Biochemist: Which surface of the target does the binder cover?

Structural biologist: Mainly a set of strands, with neighbouring loops and helices, on a Gemmatimonadota protein containing a PadR transcription regulator N-terminal domain. All structures and binding effects here are predicted from modelled interfaces, not measured.

Biochemist: The target sequence is: MSPVRLTHATALILQALASGSRHGFQIMDVTGLASGTVYPVLRRLEREKAVASEWEDEDAAHEAGRRRRRIYGLTPSGQLLAEQARQRLAATQRVLAGGALGSMGPNGGRGG

The starting binder, a nanobody numbered sequentially along its chain, is: EVQLVESGGGLVQAGGSLRLSCVASGISIRDNWMAWYRQPPGNERDWVATILVRTKFYADSVKGRFTVSRDNAKNTLYLQMNSLEPEDTATYYCWDQNSQIWGQGTLVTVSS

Structure prediction before any mutation:
């Protein structure tokens, strides 16, 4: 069994879902990823049972004056995967922050 | 202001039943992905059940005994708990994925 591969795009999409995004458009907006990246990742995560999707209720769409939208969200196993993704993103951020000396230099002793 | 308020907890003998309610205010819960969690005394919070638009997921420990449901007219999420066991003793919380809001919890105690 191969481990789930947490590419950077996959990790961002998992974080968008964990933070309450429910539609492909919301996920694109929050992550900055294009539809050509977002939807294939959502399909893969759905095959892997980390994501589920359903059409919204017809009455809800009708009351809002629009067509039904596909609603995405994390399954219980997907919530565990999202936590792993959060940890990986946090670790990457620590490495990049530690290496960011060239742009501004250290100013930690400025006071006030 | 978004609030989730659980009720319906109490003391019940093993083999008994309870129905928990989670009333939402400040948001509509129609089509929201919502879940029940529980925290046994001295333990971490455990997942119990999730309801998507229509699809339901259950933890193995409660499958066949618990049923999650939603009443859109009352803006209320329910957890019907049957065949209760002492191991079901916990504070039960509802959670809304879309808003990321938790309720304050309702205590269920199952006596042997």
């Amino acid at each position: 069994m191969s481990p789930v591969r947490l590419t950077h795009a996959t990790a961002l999409i998992l974080q968008a879902l964990a933070s309450g995004s429910r539609h492909g458009f919301q996920i694109m907006d929050v992550t900055g990823l294009a539809s050509g990246t977002v939807y294939p990742v959502l399909r893969r995560l759905e095959r892997e049972k980390a994501v589920a999707s359903e059409w919204e209720d017809e009455d809800a769409a009708h009351e809002a004056g629009r067509r039904r939208r596909r609603i995405y969200g994390l399954t219980p196993s997907g919530q565990l995967l999202a936590e792993q993704a959060r940890q990986r993103l946090a670790a990457t951020q620590r490495v990049l922050a530690g290496g960011a000396l060239g742009s501004m230099g250290p100013n930690g002793g400025r006071g006030g | 202001e978004v609030q989730l308020v659980e009720s319906g907890g109490g003391l019940v003998q093993a083999g008994g039943s309870l129905r928990l309610s989670c009333v939402a205010s400040g948001i509509s819960i129609r089509d929201n992905w919502m879940a029940w969690y529980r925290q046994p005394p001295g333990n971490e919070r455990d997942w119990v059940a999730t309801i998507l638009v229509r699809t339901k997921f259950y933890a193995d420990s409660v499958k066949g005994r618990f049923t999650v449901s939603r009443d859109n007219a009352k803006n209320t999420l329910y957890l019907q708990m049957n065949s209760l066991e002492p191991e079901d003793t916990a504070t039960y919380y509802c959670w809304d994925q879309n808003s990321q809001i938790w309720g304050q919890g309702t205590l269920v105690t199952v006596s042997s």

Summarise the predicted effect of Asp31→Asn + Trp33→Leu + Val53→Gly + Thr55→Ile.

Structural biologist: Binder Asp31 hydrogen-bonds to target Arg22 and Asp57, Trp33 covers target Ala52 and Ile71 through Leu74, and Val53 and Thr55 bond to target Glu54. Predicted binding is greatly reduced. No reliable pose emerges; lost bulk and a lost hydroxyl may both contribute.

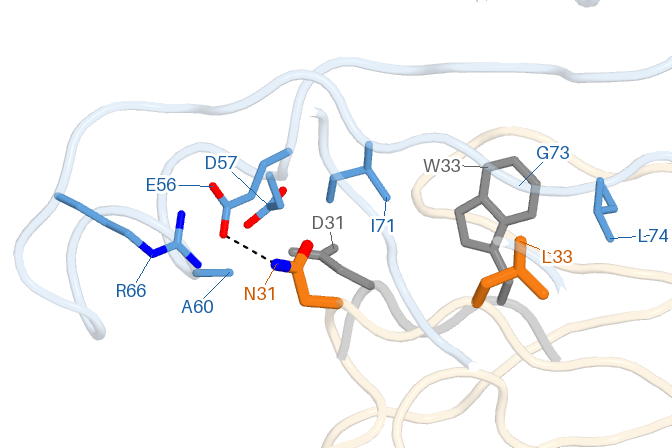
Asp31→Asn + Trp33→Leu near target Asp57 and Ile71, with old side chains gray, new ones orange and target residues blue. Only one of the repeated predictions is pictured each time, with dashes for its possible hydrogen bonds; only those that persist from model to model count as bonds in the text.

Biochemist: Is Thr50→Asp + Val53→Ala + Arg54→Phe + Trp95→Tyr expected to bind worse?

Structural biologist: Thr50 has no lasting contact, Val53 and Arg54 bond through their backbones to target Glu54, and Trp95 grazes target Gln79. Yes, far worse. The model cannot place the binder confidently. Adding negative charge and removing positive charge may suit this acidic surface poorly.

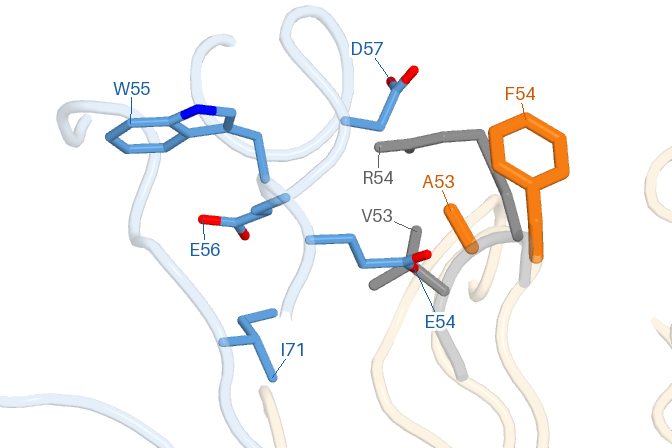
Val53→Ala + Arg54→Phe beside target Glu54, Trp55 and Ile71.

Biochemist: Does Asn32→Gln + Trp33→Tyr + Leu52→Tyr + Val53→Asn make a better binder in the model?

Structural biologist: Asn32 bonds to target Arg22, Trp33 covers the strand around target Gly73, and Leu52 and Val53 lean on target Glu54. No, a much worse one, with no dependable pose. Three nonpolar contacts gain polar groups, which could be costly to bury.

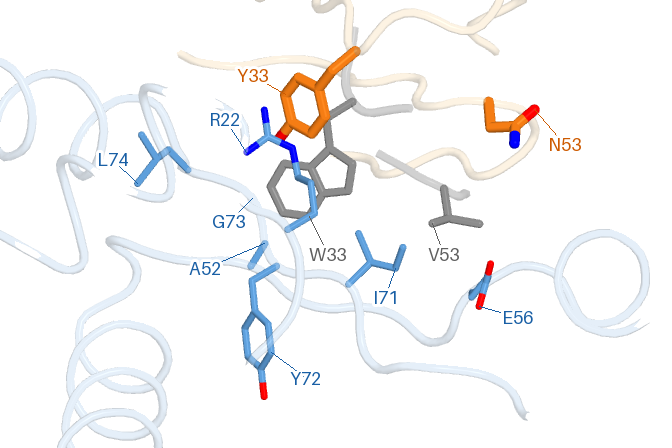
Trp33→Tyr + Val53→Asn near target Ala52, Ile71 and Gly73.

Biochemist: In the model, does Asp31→Tyr + Arg54→Tyr + Trp95→Tyr tighten or loosen the complex?

Structural biologist: Asp31 lies against target Glu56 and Asp57, Arg54 bonds to target Glu54 and Trp55, and Trp95 brushes target Gln79. It loosens the modelled complex, leaving the pose uncertain. A ring at 31 might crowd its neighbours, but no edit is isolated.

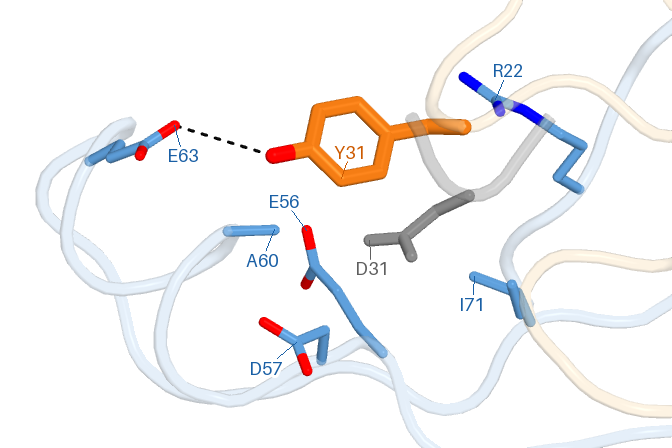
Asp31→Tyr near target Arg22, Glu56 and Asp57.

Biochemist: True or false: Arg30→Lys + Asn32→Tyr + Leu52→Gln + Gln100→Leu is predicted to bind less tightly than the current lead.

Structural biologist: Arg30 forms a salt bridge with target Glu63, Leu52 touches target Glu54, and Asn32 and Gln100 bond to target Arg22 and Ala18 respectively. True, far less tightly in the prediction. Without a trustworthy pose, the cause stays open.

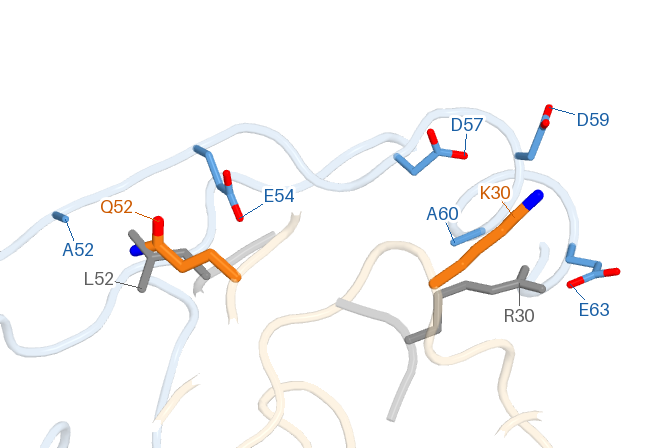
Arg30→Lys + Leu52→Gln near target Glu63 and Glu54.

Biochemist: What's the predicted binding outcome of Thr55→Arg?

Structural biologist: Thr55 bonds to target Glu54 through both backbone and side chain. A reduction. Arg55 reaches the target's Ser53 backbone, and binder Arg54 gains a salt bridge with Glu54, but both threonine bonds vanish. A short hydroxyl probably fits here better than a long cation.

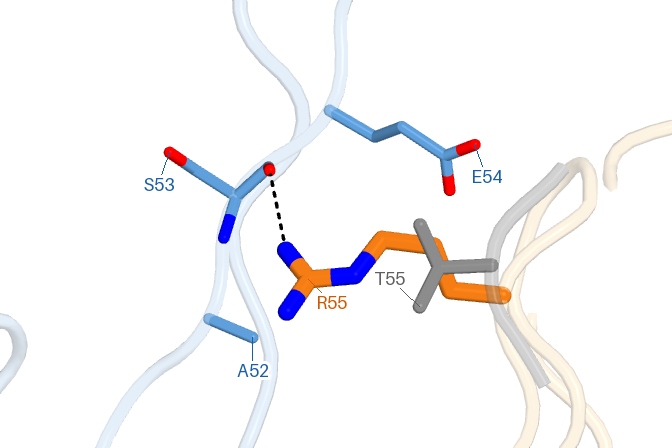
Thr55→Arg beside target Ser53 and Glu54.

Biochemist: Summarise the computed consequence of Val53→His.

Structural biologist: Val53 rests on target Glu54 and Ile71, with a backbone bond to Glu54. Enhanced predicted binding, making this the current lead. His53 bonds to the target's Trp55 backbone and touches Glu54, Glu56 and Asp57. Its polar ring plausibly suits that acidic edge, though neighbouring contacts shift too.

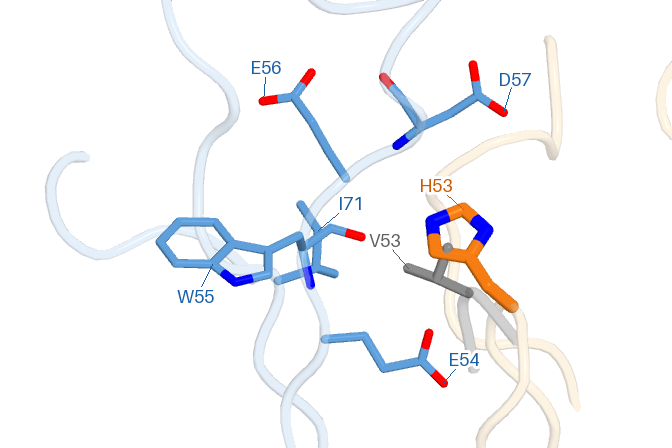
Val53→His beside target Glu54, Trp55, Glu56 and Asp57.

Biochemist: Is His53→Ile going to bind worse in the model?

Structural biologist: His53 spans target Glu54 through Asp57. Yes, worse. Ile53 regains the backbone bond to Glu54, but binder Arg30 and Asp31 both lose interactions with Asp57. The branched side chain may disturb that neighbouring loop.

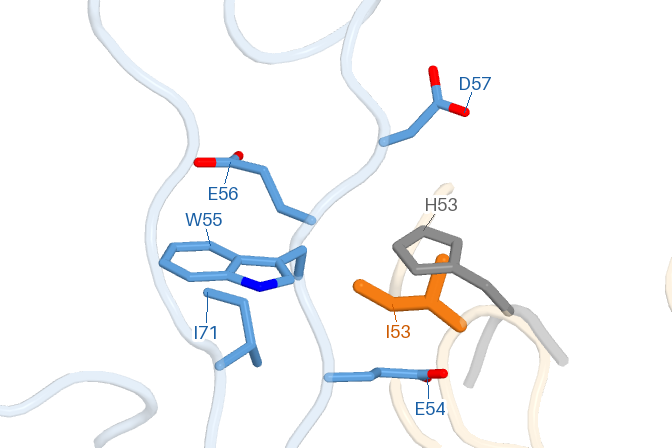
His53→Ile near target Glu54, Glu56 and Asp57.

Biochemist: Does Phe57→Ala improve predicted binding?

Structural biologist: In the current lead, Phe57 lies against target Ala52, Thr75 and Pro76. No, it makes a far worse binder, with no convincing pose. A methyl group is probably too small to cover that patch or support the binder's own loop.

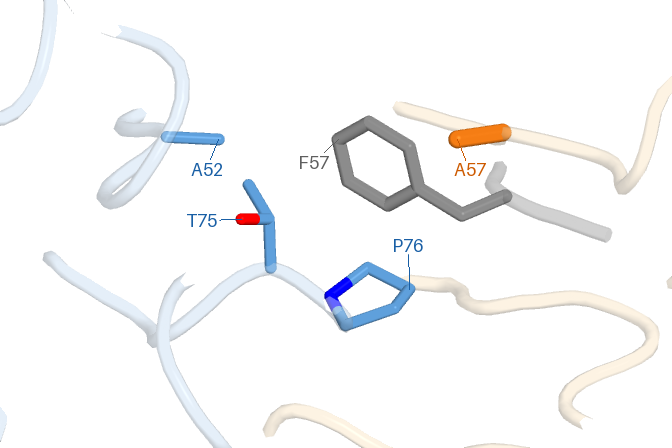
Phe57→Ala beside target Ala52, Thr75 and Pro76.

Biochemist: Does Arg30→Leu + Leu52→Arg + Thr55→Val + Asn98→Ala tighten or loosen the modelled complex?

Structural biologist: Arg30 pairs with target Glu63, Leu52 touches target Glu54 and Ile71, Thr55 bonds to Glu54, and Asn98 meets target Arg22. It loosens the modelled complex greatly, and placement becomes unreliable. A salt bridge and a hydroxyl disappear while charge enters a nonpolar contact; any could matter.

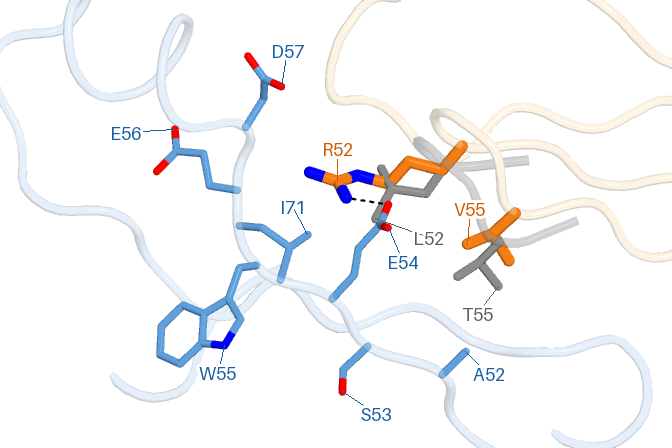
Leu52→Arg + Thr55→Val near target Glu54 and Ile71.

Biochemist: True or false: Leu52→His is predicted to bind less tightly than the current lead.

Structural biologist: Leu52 nestles against target Glu54 and Ile71. True, much less tightly in the model, which finds no secure pose. A flat, polar ring probably replaces leucine's hydrophobic packing poorly.

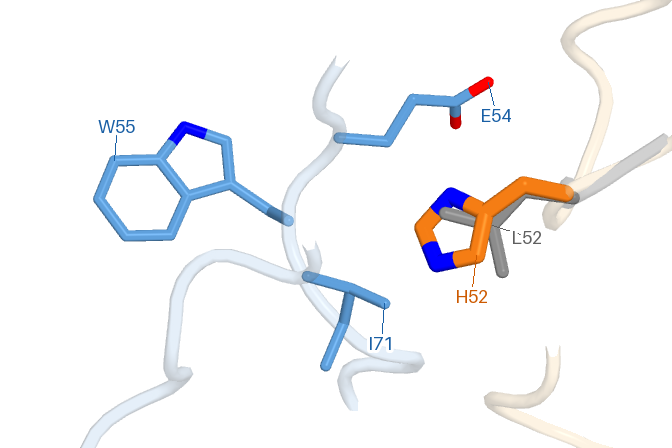
Leu52→His, laid onto the earlier design's pose, near target Glu54 and Ile71.

Biochemist: What's the computed outcome of Asn98→Met?

Structural biologist: Asn98 rests against target Arg22. A reduction in predicted binding. Met98 keeps that contact, and binder Gln97 gains a bond to the target's Leu17 backbone, so the contacts don't explain the drop.

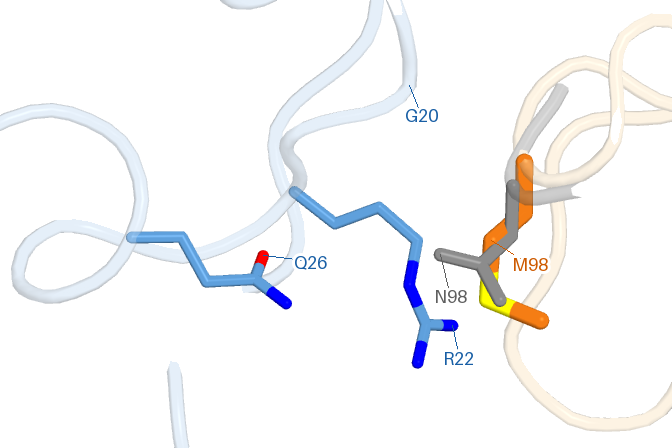
Asn98→Met near target Gly20 and Arg22.

Biochemist: Summarise the predicted effect of Leu52→Gln alone.

Structural biologist: Leu52 still contacts target Glu54 and Ile71. Sharply reduced predicted binding, without a credible pose. Glutamine is similar in size, so polarity is the likely problem, as with histidine. This edit could account for its earlier combination's result.

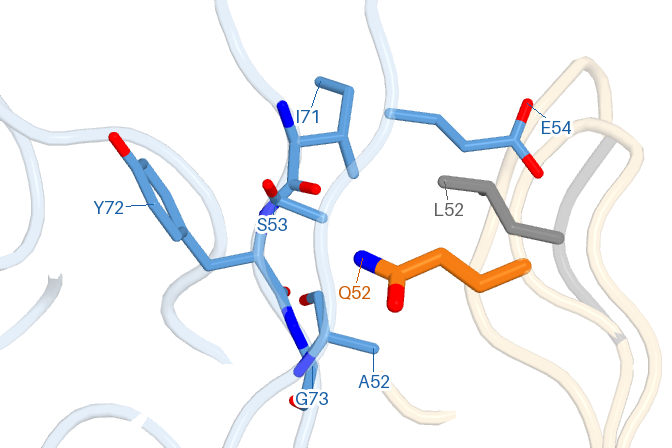
Leu52→Gln, laid onto the earlier design's pose, near target Ala52, Glu54 and Ile71.

Biochemist: Is Trp33→Phe + Phe57→Leu + Asn98→Tyr expected to bind worse?

Structural biologist: Trp33 covers target Ala52, Tyr72 and Gly73, bonding to the Tyr72 backbone. Phe57 touches target Ala52, Thr75 and Pro76, and Asn98 meets target Arg22. No, better, and it becomes the current lead. Phe33 loses the bond but adds target Ile71, Leu57 keeps only Thr75, and Tyr98 spans target Gly20 and Arg22. Binder Gln97 settles against target Gly73 and Leu74. The rings may fit these surfaces more closely, though credit cannot be divided.

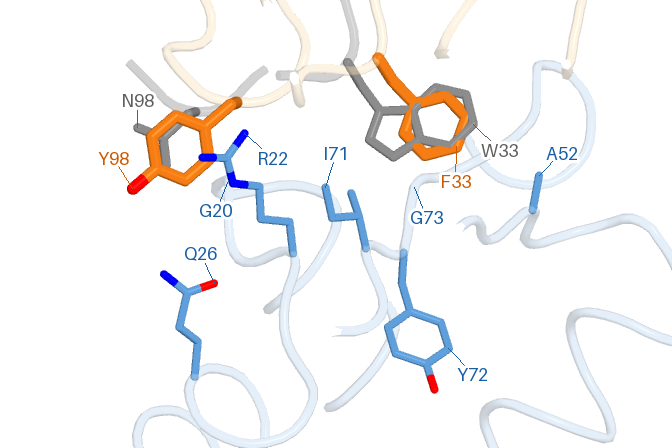
Trp33→Phe + Asn98→Tyr near target Gly20, Arg22, Ile71 and Gly73.

Biochemist: Does Arg54→Tyr make a better binder in the model?

Structural biologist: Binder Arg54 now makes a backbone bond and a salt bridge with target Glu54. No, it's about the same, so the current lead stays. Tyr54 keeps the backbone bond and leans on Glu54, suggesting that the charge is dispensable.

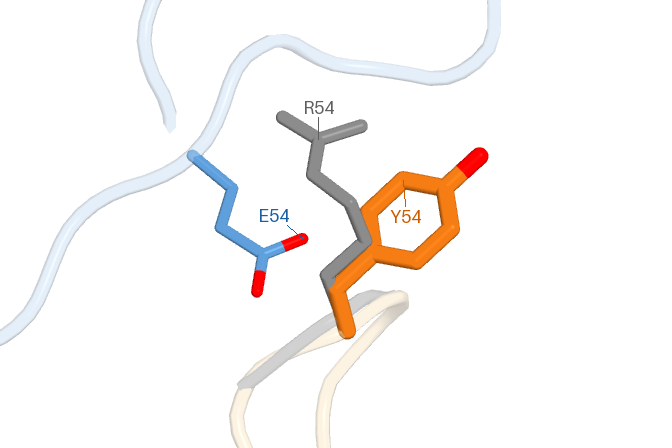
Arg54→Tyr beside target Glu54.

Biochemist: Does Asp31→Asn + His53→Val + Thr55→Ser + Gln100→Lys tighten or loosen the modelled complex?

Structural biologist: Asp31 bonds to target Arg22 and Asp57 but sits near negatively charged target Glu56. His53, Thr55 and Gln100 bond to target Trp55, Glu54 and Ala18 respectively. It tightens the modelled complex and is carried forward. Asn31 keeps the Asp57 bond without the like charge, Val53 regains Ile71 and its backbone bond to Glu54, Ser55 preserves both Glu54 bonds, and Lys100 only skims Ala18. Relieved repulsion may help, but no edit is isolated.

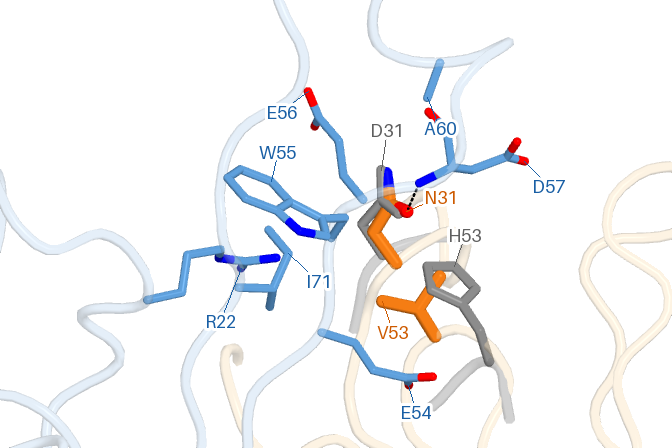
Asp31→Asn + His53→Val near target Glu54, Glu56, Asp57 and Ile71.

Biochemist: Which design is best overall?

Structural biologist: That one, with a confident modelled interface and predicted binding far better than the start. It carries Asp31→Asn + Trp33→Phe + Thr55→Ser + Phe57→Leu + Asn98→Tyr + Gln100→Lys, with valine restored at 53.

Its sequence is: EVQLVESGGGLVQAGGSLRLSCVASGISIRNNFMAWYRQPPGNERDWVATILVRSKLYADSVKGRFTVSRDNAKNTLYLQMNSLEPEDTATYYCWDQYSKIWGQGTLVTVSS

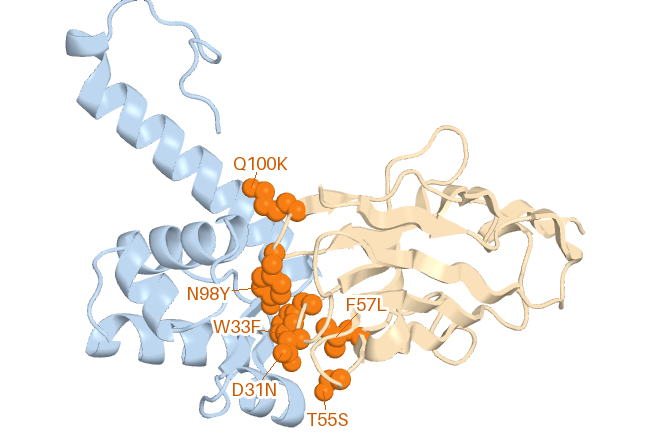
The whole final complex, target pale blue and binder pale orange, with side chains that differ from the start as orange spheres.

Biochemist: What does this target want from a binder?

Structural biologist: The predictions favor backbone hydrogen bonds from binder positions 53 to 55 to target Glu54, with a small hydroxyl side chain at 55. Position 53 takes valine or histidine depending on context, and 54 accepts arginine or tyrosine. They also favor hydrophobic Leu52 beside that strand, and phenylalanine or leucine at 57.

The best design also has Phe33 over target Ile71 to Gly73, Tyr98 against target Arg22, and neutral Asn31 beside target Glu56, although these arrive only in combinations. Its Arg30 pairs with target Asp57 and Glu63.

The predictions argue against polar residues at 52, isoleucine replacing histidine at 53, arginine at 55, alanine at 57 and methionine at 98. Even on this acidic surface, adding a positive charge does not appear to repay lost hydrogen bonds.